# A nanobody against UPF0346 protein SAMN05216565_103465

The target was UPF0346 protein SAMN05216565_103465, from Bacilli.

Target sequence: MRKSFYHYMLRYRNEKGKDDLSKFANNLYLDHGFPKNIYDYHEISTYLEFNGHYLDTMTIFDHAWELYQNDQE

Starting nanobody, numbered sequentially along the chain: EVQLQASGGGLVQPGGSLRLSCAASGITVSTYVMSWYRQAPGKQREVVATIIPSGKTMYQDSVEGRFTISRDMAKNTVYLQMNSLKPEDTAVYFCNARKYGRPSFRYWGQGTQVTVSS

The two are predicted to dock like this:
Amino acid sequence: MRKSFYHYMLRYRNEKGKDDLSKFANNLYLDHGFPKNIYDYHEISTYLEFNGHYLDTMTIFDHAWELYQNDQE
Amino acid sequence: EVQLQASGGGLVQPGGSLRLSCAASGITVSTYVMSWYRQAPGKQREVVATIIPSGKTMYQDSVEGRFTISRDMAKNTVYLQMNSLKPEDTAVYFCNARKYGRPSFRYWGQGTQVTVSS
Repeated sequence: MRKSFYHYMLRYRNEKGKDDLSKFANNLYLDHGFPKNIYDYHEISTYLEFNGHYLDTMTIFDHAWELYQNDQE
Repeated sequence: EVQLQASGGGLVQPGGSLRLSCAASGITVSTYVMSWYRQAPGKQREVVATIIPSGKTMYQDSVEGRFTISRDMAKNTVYLQMNSLKPEDTAVYFCNARKYGRPSFRYWGQGTQVTVSS
């Protein structure tokens, strides 16, 4: 079974990290409303557009999504 | 070439209605995440309404129940029906299309001005 995007991103958690991926992972972990078991890009990206104010730009999410997709290959 | 042509803005009194249109070419609206954003002077651009390929919709809390996003597949057009307009809805409204790819694709239309004033 594939990991969800949420569970995949946990690998980038680093409370001292200042890079975009670490900051995203840290905030994602704290976002209790995040749909942890959704696999669909469109649903996750839409959630983040409305609720992901902790992201400076959606480009950060798109890069993380690319990493997620590539690591499942 | 991708083009998103937003139209339908105008001046309207509080309580009034407007219907915005986003005619798309170069993409098929049914396979993209289609959104309306708005930007008021001095404020950041914010998402207002979104429809995803499956047909599911999401709205900003302040417009839910008043605005409806929809698609016409035959015309390759996305709409935003805006009812019960308030002065706080005054903004430039933008159509946006996005689709996951490698890299992801994002396209913006030019804005259409909506002004709600007595």

However plausible, the structures and binding effects described here were computed, and none was measured.

## The CDR3 loop and the flank of CDR2

With Y59→R/S104→E in place, the binder was predicted to underperform the starting design, the first incumbent. Binder Y59 in CDR2 had only grazed target F50, as had S104 in CDR3 at target D62. The variant had no reliable pose. Glutamate beside an aspartate may have been repelled, but the two edits were not tested separately.

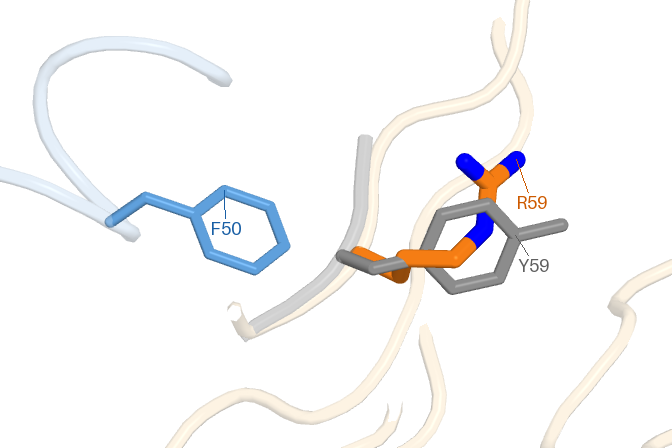
Binder edit Y59→R with target F50, showing the old side chain in gray, the new one in orange and the target in blue. Here and below, any dashes link polar atoms that lie close in one sampled model; the discussion ignores those that don't recur across predictions.

With Y100→M installed, the model gave an equivalent binder, and tyrosine stayed. Methionine lay against target Y41 and W65 just as the original CDR3 ring had, suggesting that a flexible nonpolar chain could serve this aromatic patch equally well.

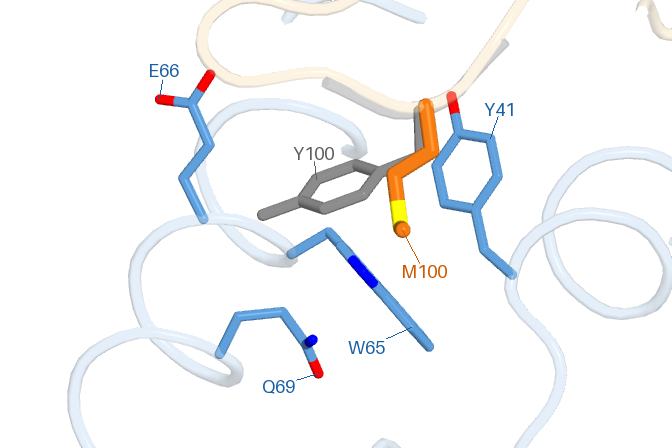
Binder edit Y100→M with target Y41, W65, E66 and Q69.

The R102→Y variant's computed affinity seemed about the same as the incumbent's, and the edit was not kept. This CDR3 position traded a hydrogen bond to target N70 for packing against E66, while binder Y100 gained a hydrogen bond to E66. The changes may simply have balanced out.

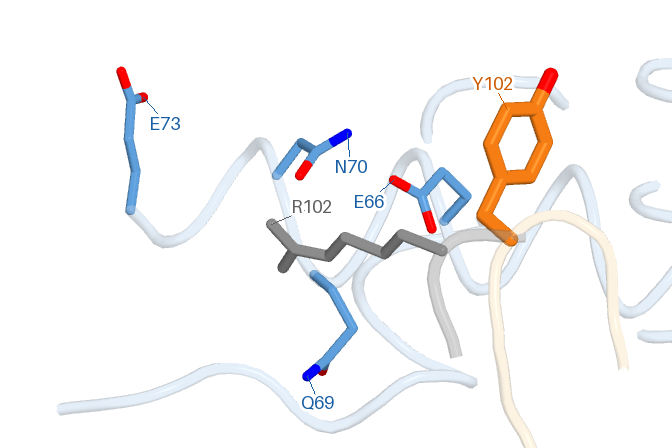
Binder edit R102→Y with target E66, Q69, N70 and E73.

The K56→A/Y100→R/S104→R variant lost predicted affinity and could not be placed with confidence. Alanine could not make the salt bridge from binder K56, in CDR2, to target E43, and arginine brought a charge to the aromatic patch. Either might have hurt, as might the added bulk at binder position 104.

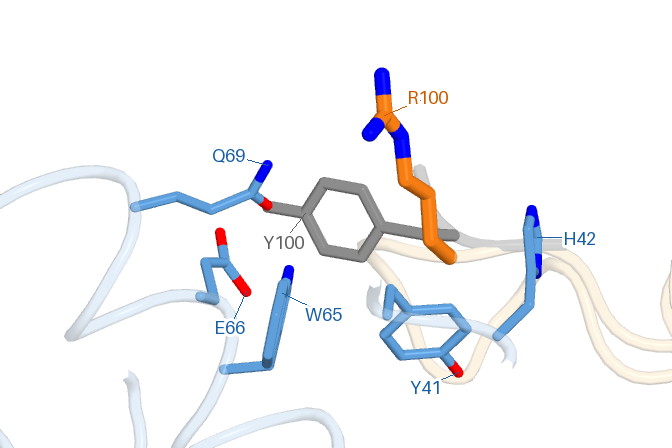
Binder edit Y100→R with target Y41, H42, W65, E66 and Q69.

## Around target T46, E49 and F50

Given M58→Y/R102→F, affinity was expected to increase, and this design became the incumbent. In CDR2, Y58 covered target T46 and F50 as methionine had, while binder F102 gave up the bond to target N70 and rested on E66. Because tyrosine at 102 had been neutral, a ring beside F50 was the likelier source of the gain, although neither edit was isolated.

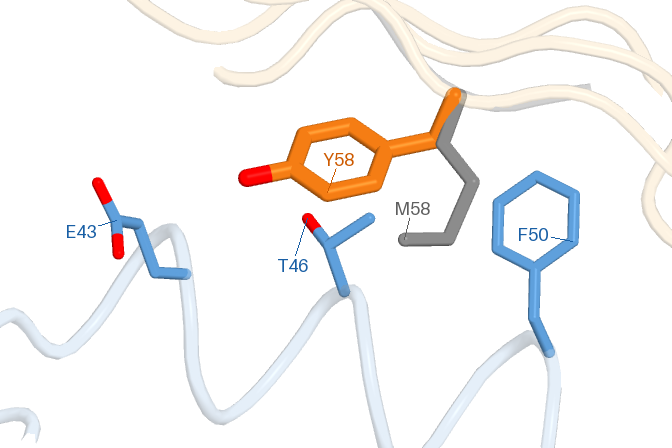
Binder edit M58→Y with target E43, T46 and F50.

With K56→Y/R98→S in place, the modelled binder fell far short of the incumbent, and its pose was uncertain. Binder K56 had by then been only brushing target E43, but R98 in CDR3 had hydrogen-bonded to target S45 and lain against E49 in a salt bridge. Serine, short and uncharged, was therefore the stronger suspect.

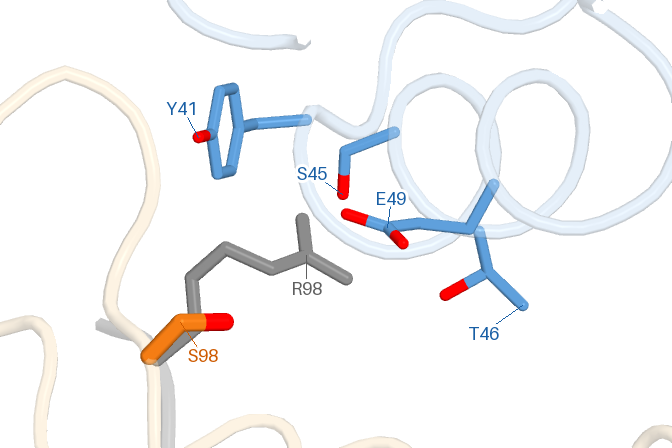
Binder edit R98→S, laid onto the earlier design's pose, with target Y41, S45, T46 and E49.

Installing T50→H/Y100→T gave a far inferior binder in the prediction, with no dependable pose. Binder T50 in CDR2 had fitted against target T46 and F50, where histidine may have been too large. Threonine at 100, meanwhile, offered much less surface to target Y41 and W65.

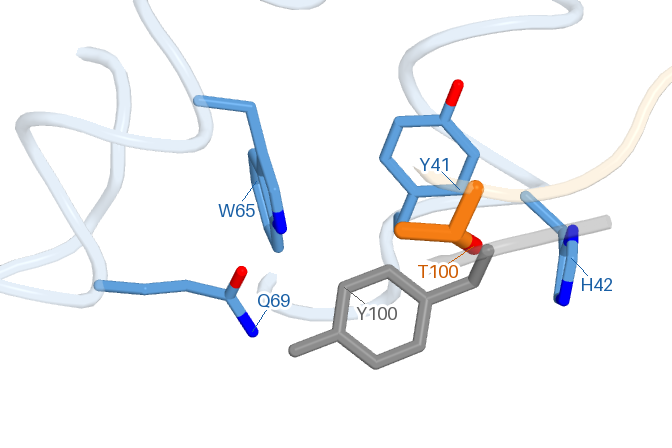
Binder edit Y100→T with target Y41, H42, W65 and Q69.

The T50→I variant's computed affinity was lower than the incumbent's. Isoleucine still met target T46 and F50 and also reached E49, while binder Y100 picked up packing on target E66. The extra contacts did not explain the decline. Possibly this site had little room for anything larger than threonine, which would also fit the histidine design.

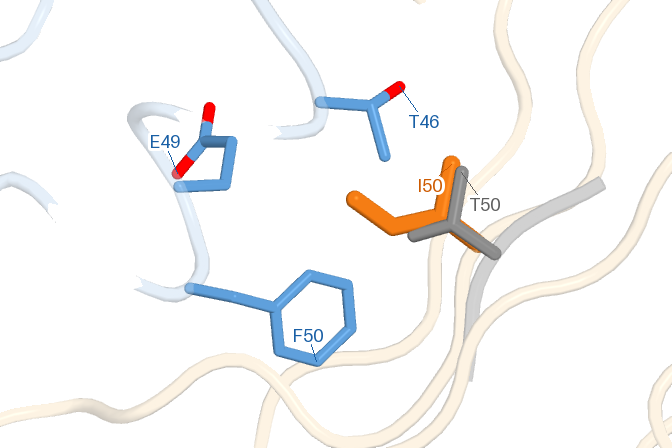
Binder edit T50→I with target T46, E49 and F50.

## Target E43, H42 and their neighbors

The K56→R variant roughly kept its predicted affinity, so lysine remained. Arginine turned a glancing contact with target E43 into a salt bridge. That pair may have added little because water competes well for charges at the margin of an interface.

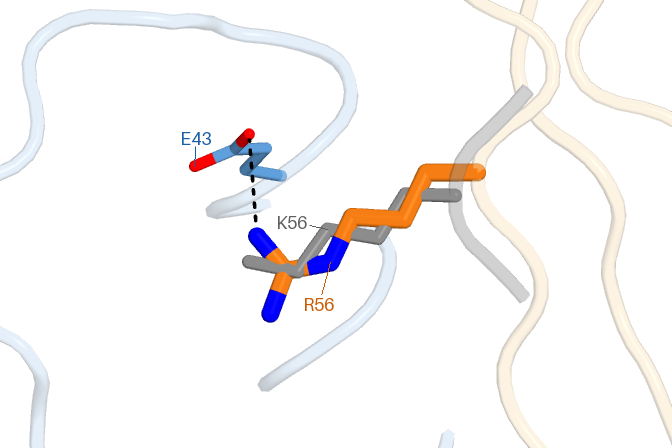
Binder edit K56→R with target E43.

In the case of P53→S/Y58→K, affinity was expected to decrease. No trustworthy pose emerged. Binder P53 in CDR2 had leaned on target H42, and Y58 on target T46 and F50. Both replacements were more polar and presumably less suited to packing, and serine may also have loosened the loop.

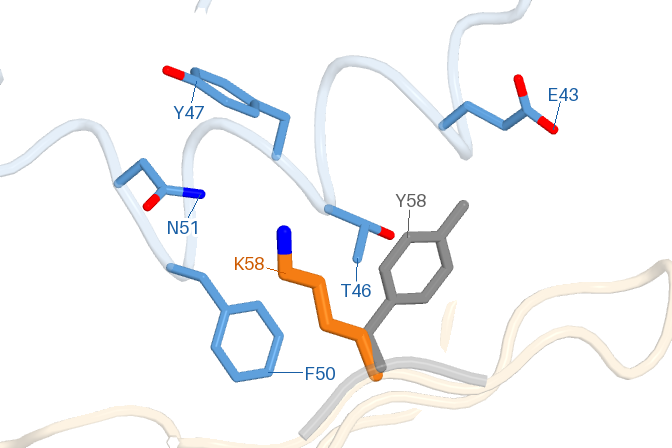
Binder edit Y58→K with target E43, T46, Y47, F50 and N51.

With V33→W alone, the binder was predicted to perform far below the incumbent. The small CDR1 valine had sat against target H42, alongside binder I52 and P53. The variant found no convincing pose, most simply explained by an indole ring too large for that space.

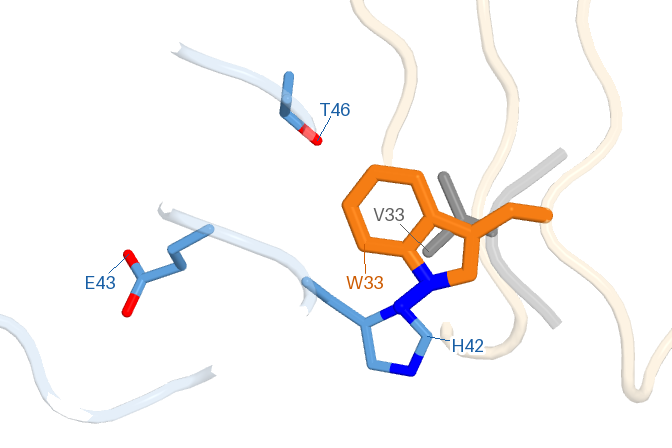
Binder edit V33→W with target H42, E43 and T46.

Once R98→T/R106→V was installed, the model yielded a far weaker binder whose position was unresolved. Both CDR3 arginines had formed salt bridges with target E49. Removing them together probably left that carboxylate without a positive partner, and threonine may have been too short to reach target S45.

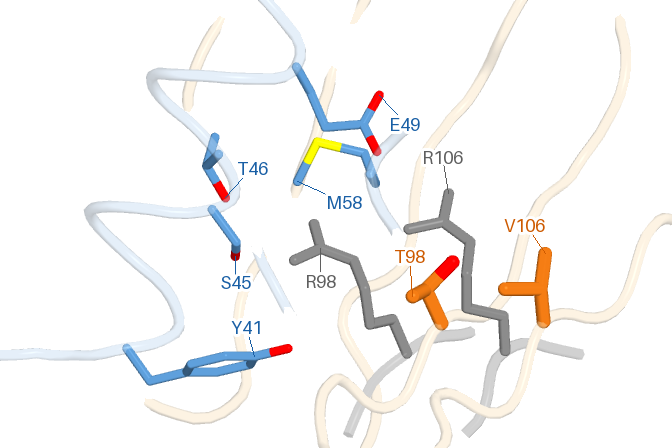
Binder edits R98→T/R106→V with target Y41, S45, T46, E49 and M58.

The computed affinity of the I52→K/R98→H variant was much lower than the incumbent's, again without a settled pose. Lysine put a charge where binder I52, in CDR2, had packed against target H42. Histidine, shorter than arginine and mostly neutral, was unlikely to reproduce the contacts with target S45 and E49. Their separate costs were unknown.

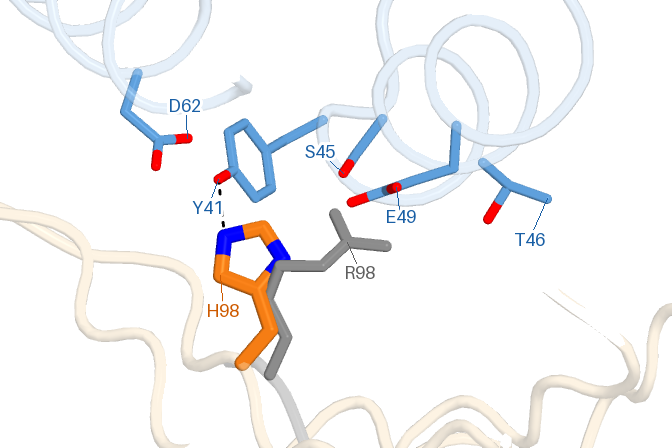
Binder edit R98→H with target Y41, S45, T46, E49 and D62.

The I52→L/Y100→P variant lost a great deal of predicted affinity and could not be positioned reliably. Leucine kept the nonpolar character facing target H42 but altered its shape. Proline was the more drastic edit, removing the ring that had covered target Y41 and W65 and constraining the CDR3 backbone, though it was never tried alone.

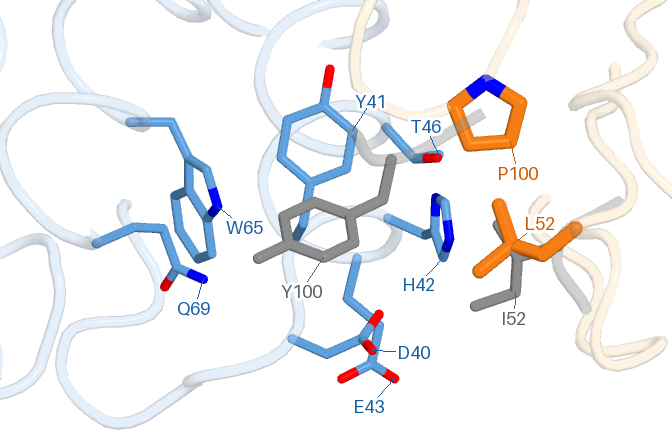
Binder edits I52→L/Y100→P with target Y41, H42, T46 and W65 among the residues drawn.

## CDR3 at target Y41, S45 and D62

Under R98→Y/G101→P/P103→F, affinity was expected to rise, and all three edits passed into the new incumbent. Binder Y98 kept the hydrogen bond to target S45 and packed against it, giving up the salt bridge to E49. That bridge was evidently dispensable in this setting.

Binder positions 101 and 103 had previously made no lasting contact. Now the backbone of P101 hydrogen-bonded to target Y41, and that of F103 to target Y41 and D62. The F103 ring lay against target S45, E49, M58 and F61, while binder F102 left target E66. Moving the proline may have reshaped the loop, but no single edit could be credited.

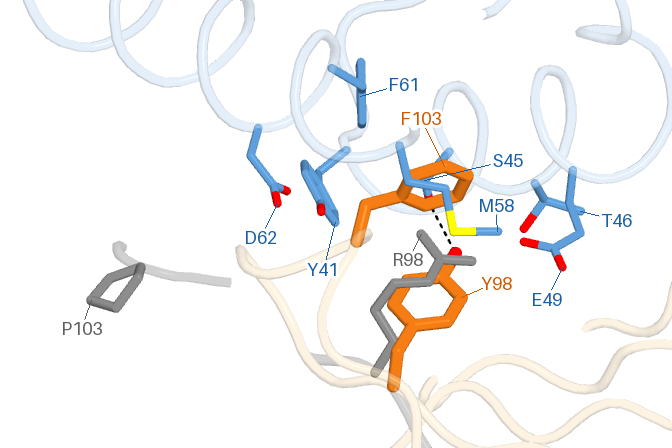
Binder edits R98→Y/P103→F with target Y41, S45, T46, E49, M58, F61 and D62.

With F102→R in place, the binder was predicted to outbind the incumbent, and it took over. Phenylalanine had only skimmed target Y41 and D62. Arginine hydrogen-bonded to target Y41 and S45, formed salt bridges with E49 and D62, packed on M58 and bonded to D62 through its backbone. Binder framework residue V47 lost a contact with target E49.

This edit restored the starting residue, which had originally reached target N70 and done no better than tyrosine. Its new value seemed to depend on the altered loop directing it between two carboxylates.

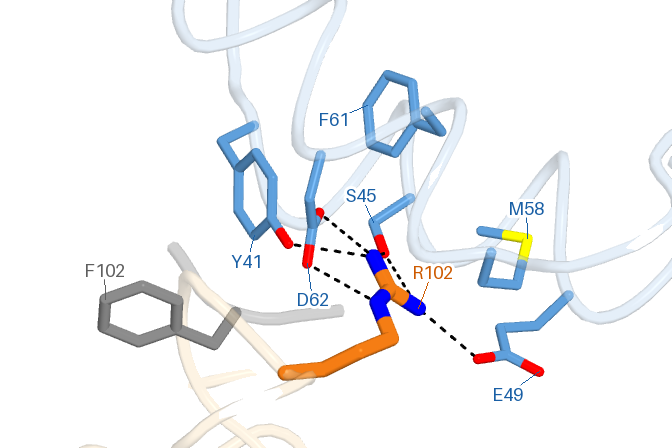
Binder edit F102→R with target Y41, S45, E49, M58, F61 and D62.

With V33→L/I52→E/Y100→I installed, the prediction was of a far inferior binder with no credible pose. Leucine added bulk and glutamate added charge at the nonpolar contact with target H42. Isoleucine, shorter and branched, may not have spanned target Y41, D62 and W65 as tyrosine had. Any of the three could have contributed.

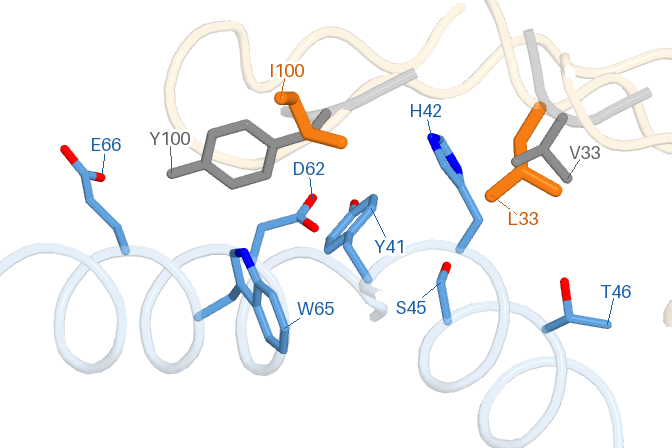
Binder edits V33→L/Y100→I with target Y41, H42, D62 and W65 among the residues drawn.

## What the predictions favored

The best design was the one produced by F102→R. It differed from the start by M58→Y/R98→Y/G101→P/P103→F, had a confidently modelled interface and was predicted to bind far better.

Final sequence: EVQLQASGGGLVQPGGSLRLSCAASGITVSTYVMSWYRQAPGKQREVVATIIPSGKTYYQDSVEGRFTISRDMAKNTVYLQMNSLKPEDTAVYFCNAYKYPRFSFRYWGQGTQVTVSS

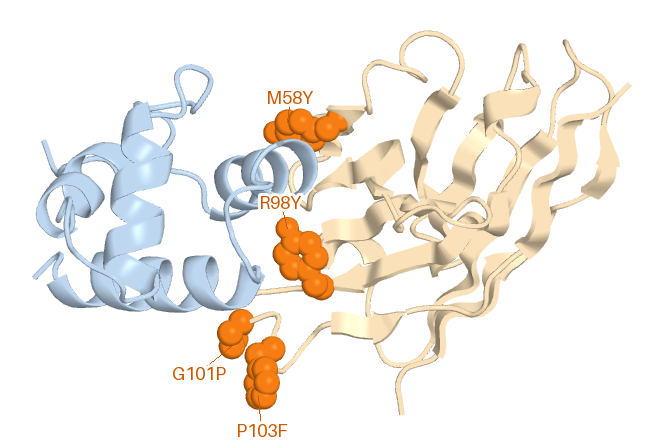
The whole final complex, with the target pale blue, the binder pale orange and side chains that differ from the start as orange spheres.

The predictions favored compact nonpolar side chains around target H42, supplied by binder V33, I52 and P53. At target T46 and F50 they favored a small residue at binder position 50 and, less certainly, an aromatic one at 58, with V47 also meeting F50. Target Y41 and W65 suited a sizable uncharged side chain at binder position 100, either tyrosine or methionine.

The polar center called for hydrogen bonds and well-placed positive charge. Binder Y98 bonded to target S45, binder Y37 and R106 engaged target E49, and binder R102 bridged target E49 and D62 in the loop containing P101 and F103. Lysine and arginine served about equally opposite target E43.

The clearest things to avoid were tryptophan at binder position 33 and isoleucine at 50. Combined edits also argued, less directly, against charges on the packing surfaces, short residues at 98 or 100, and removing both positive partners of target E49. Extra contacts alone did not ensure better predicted binding.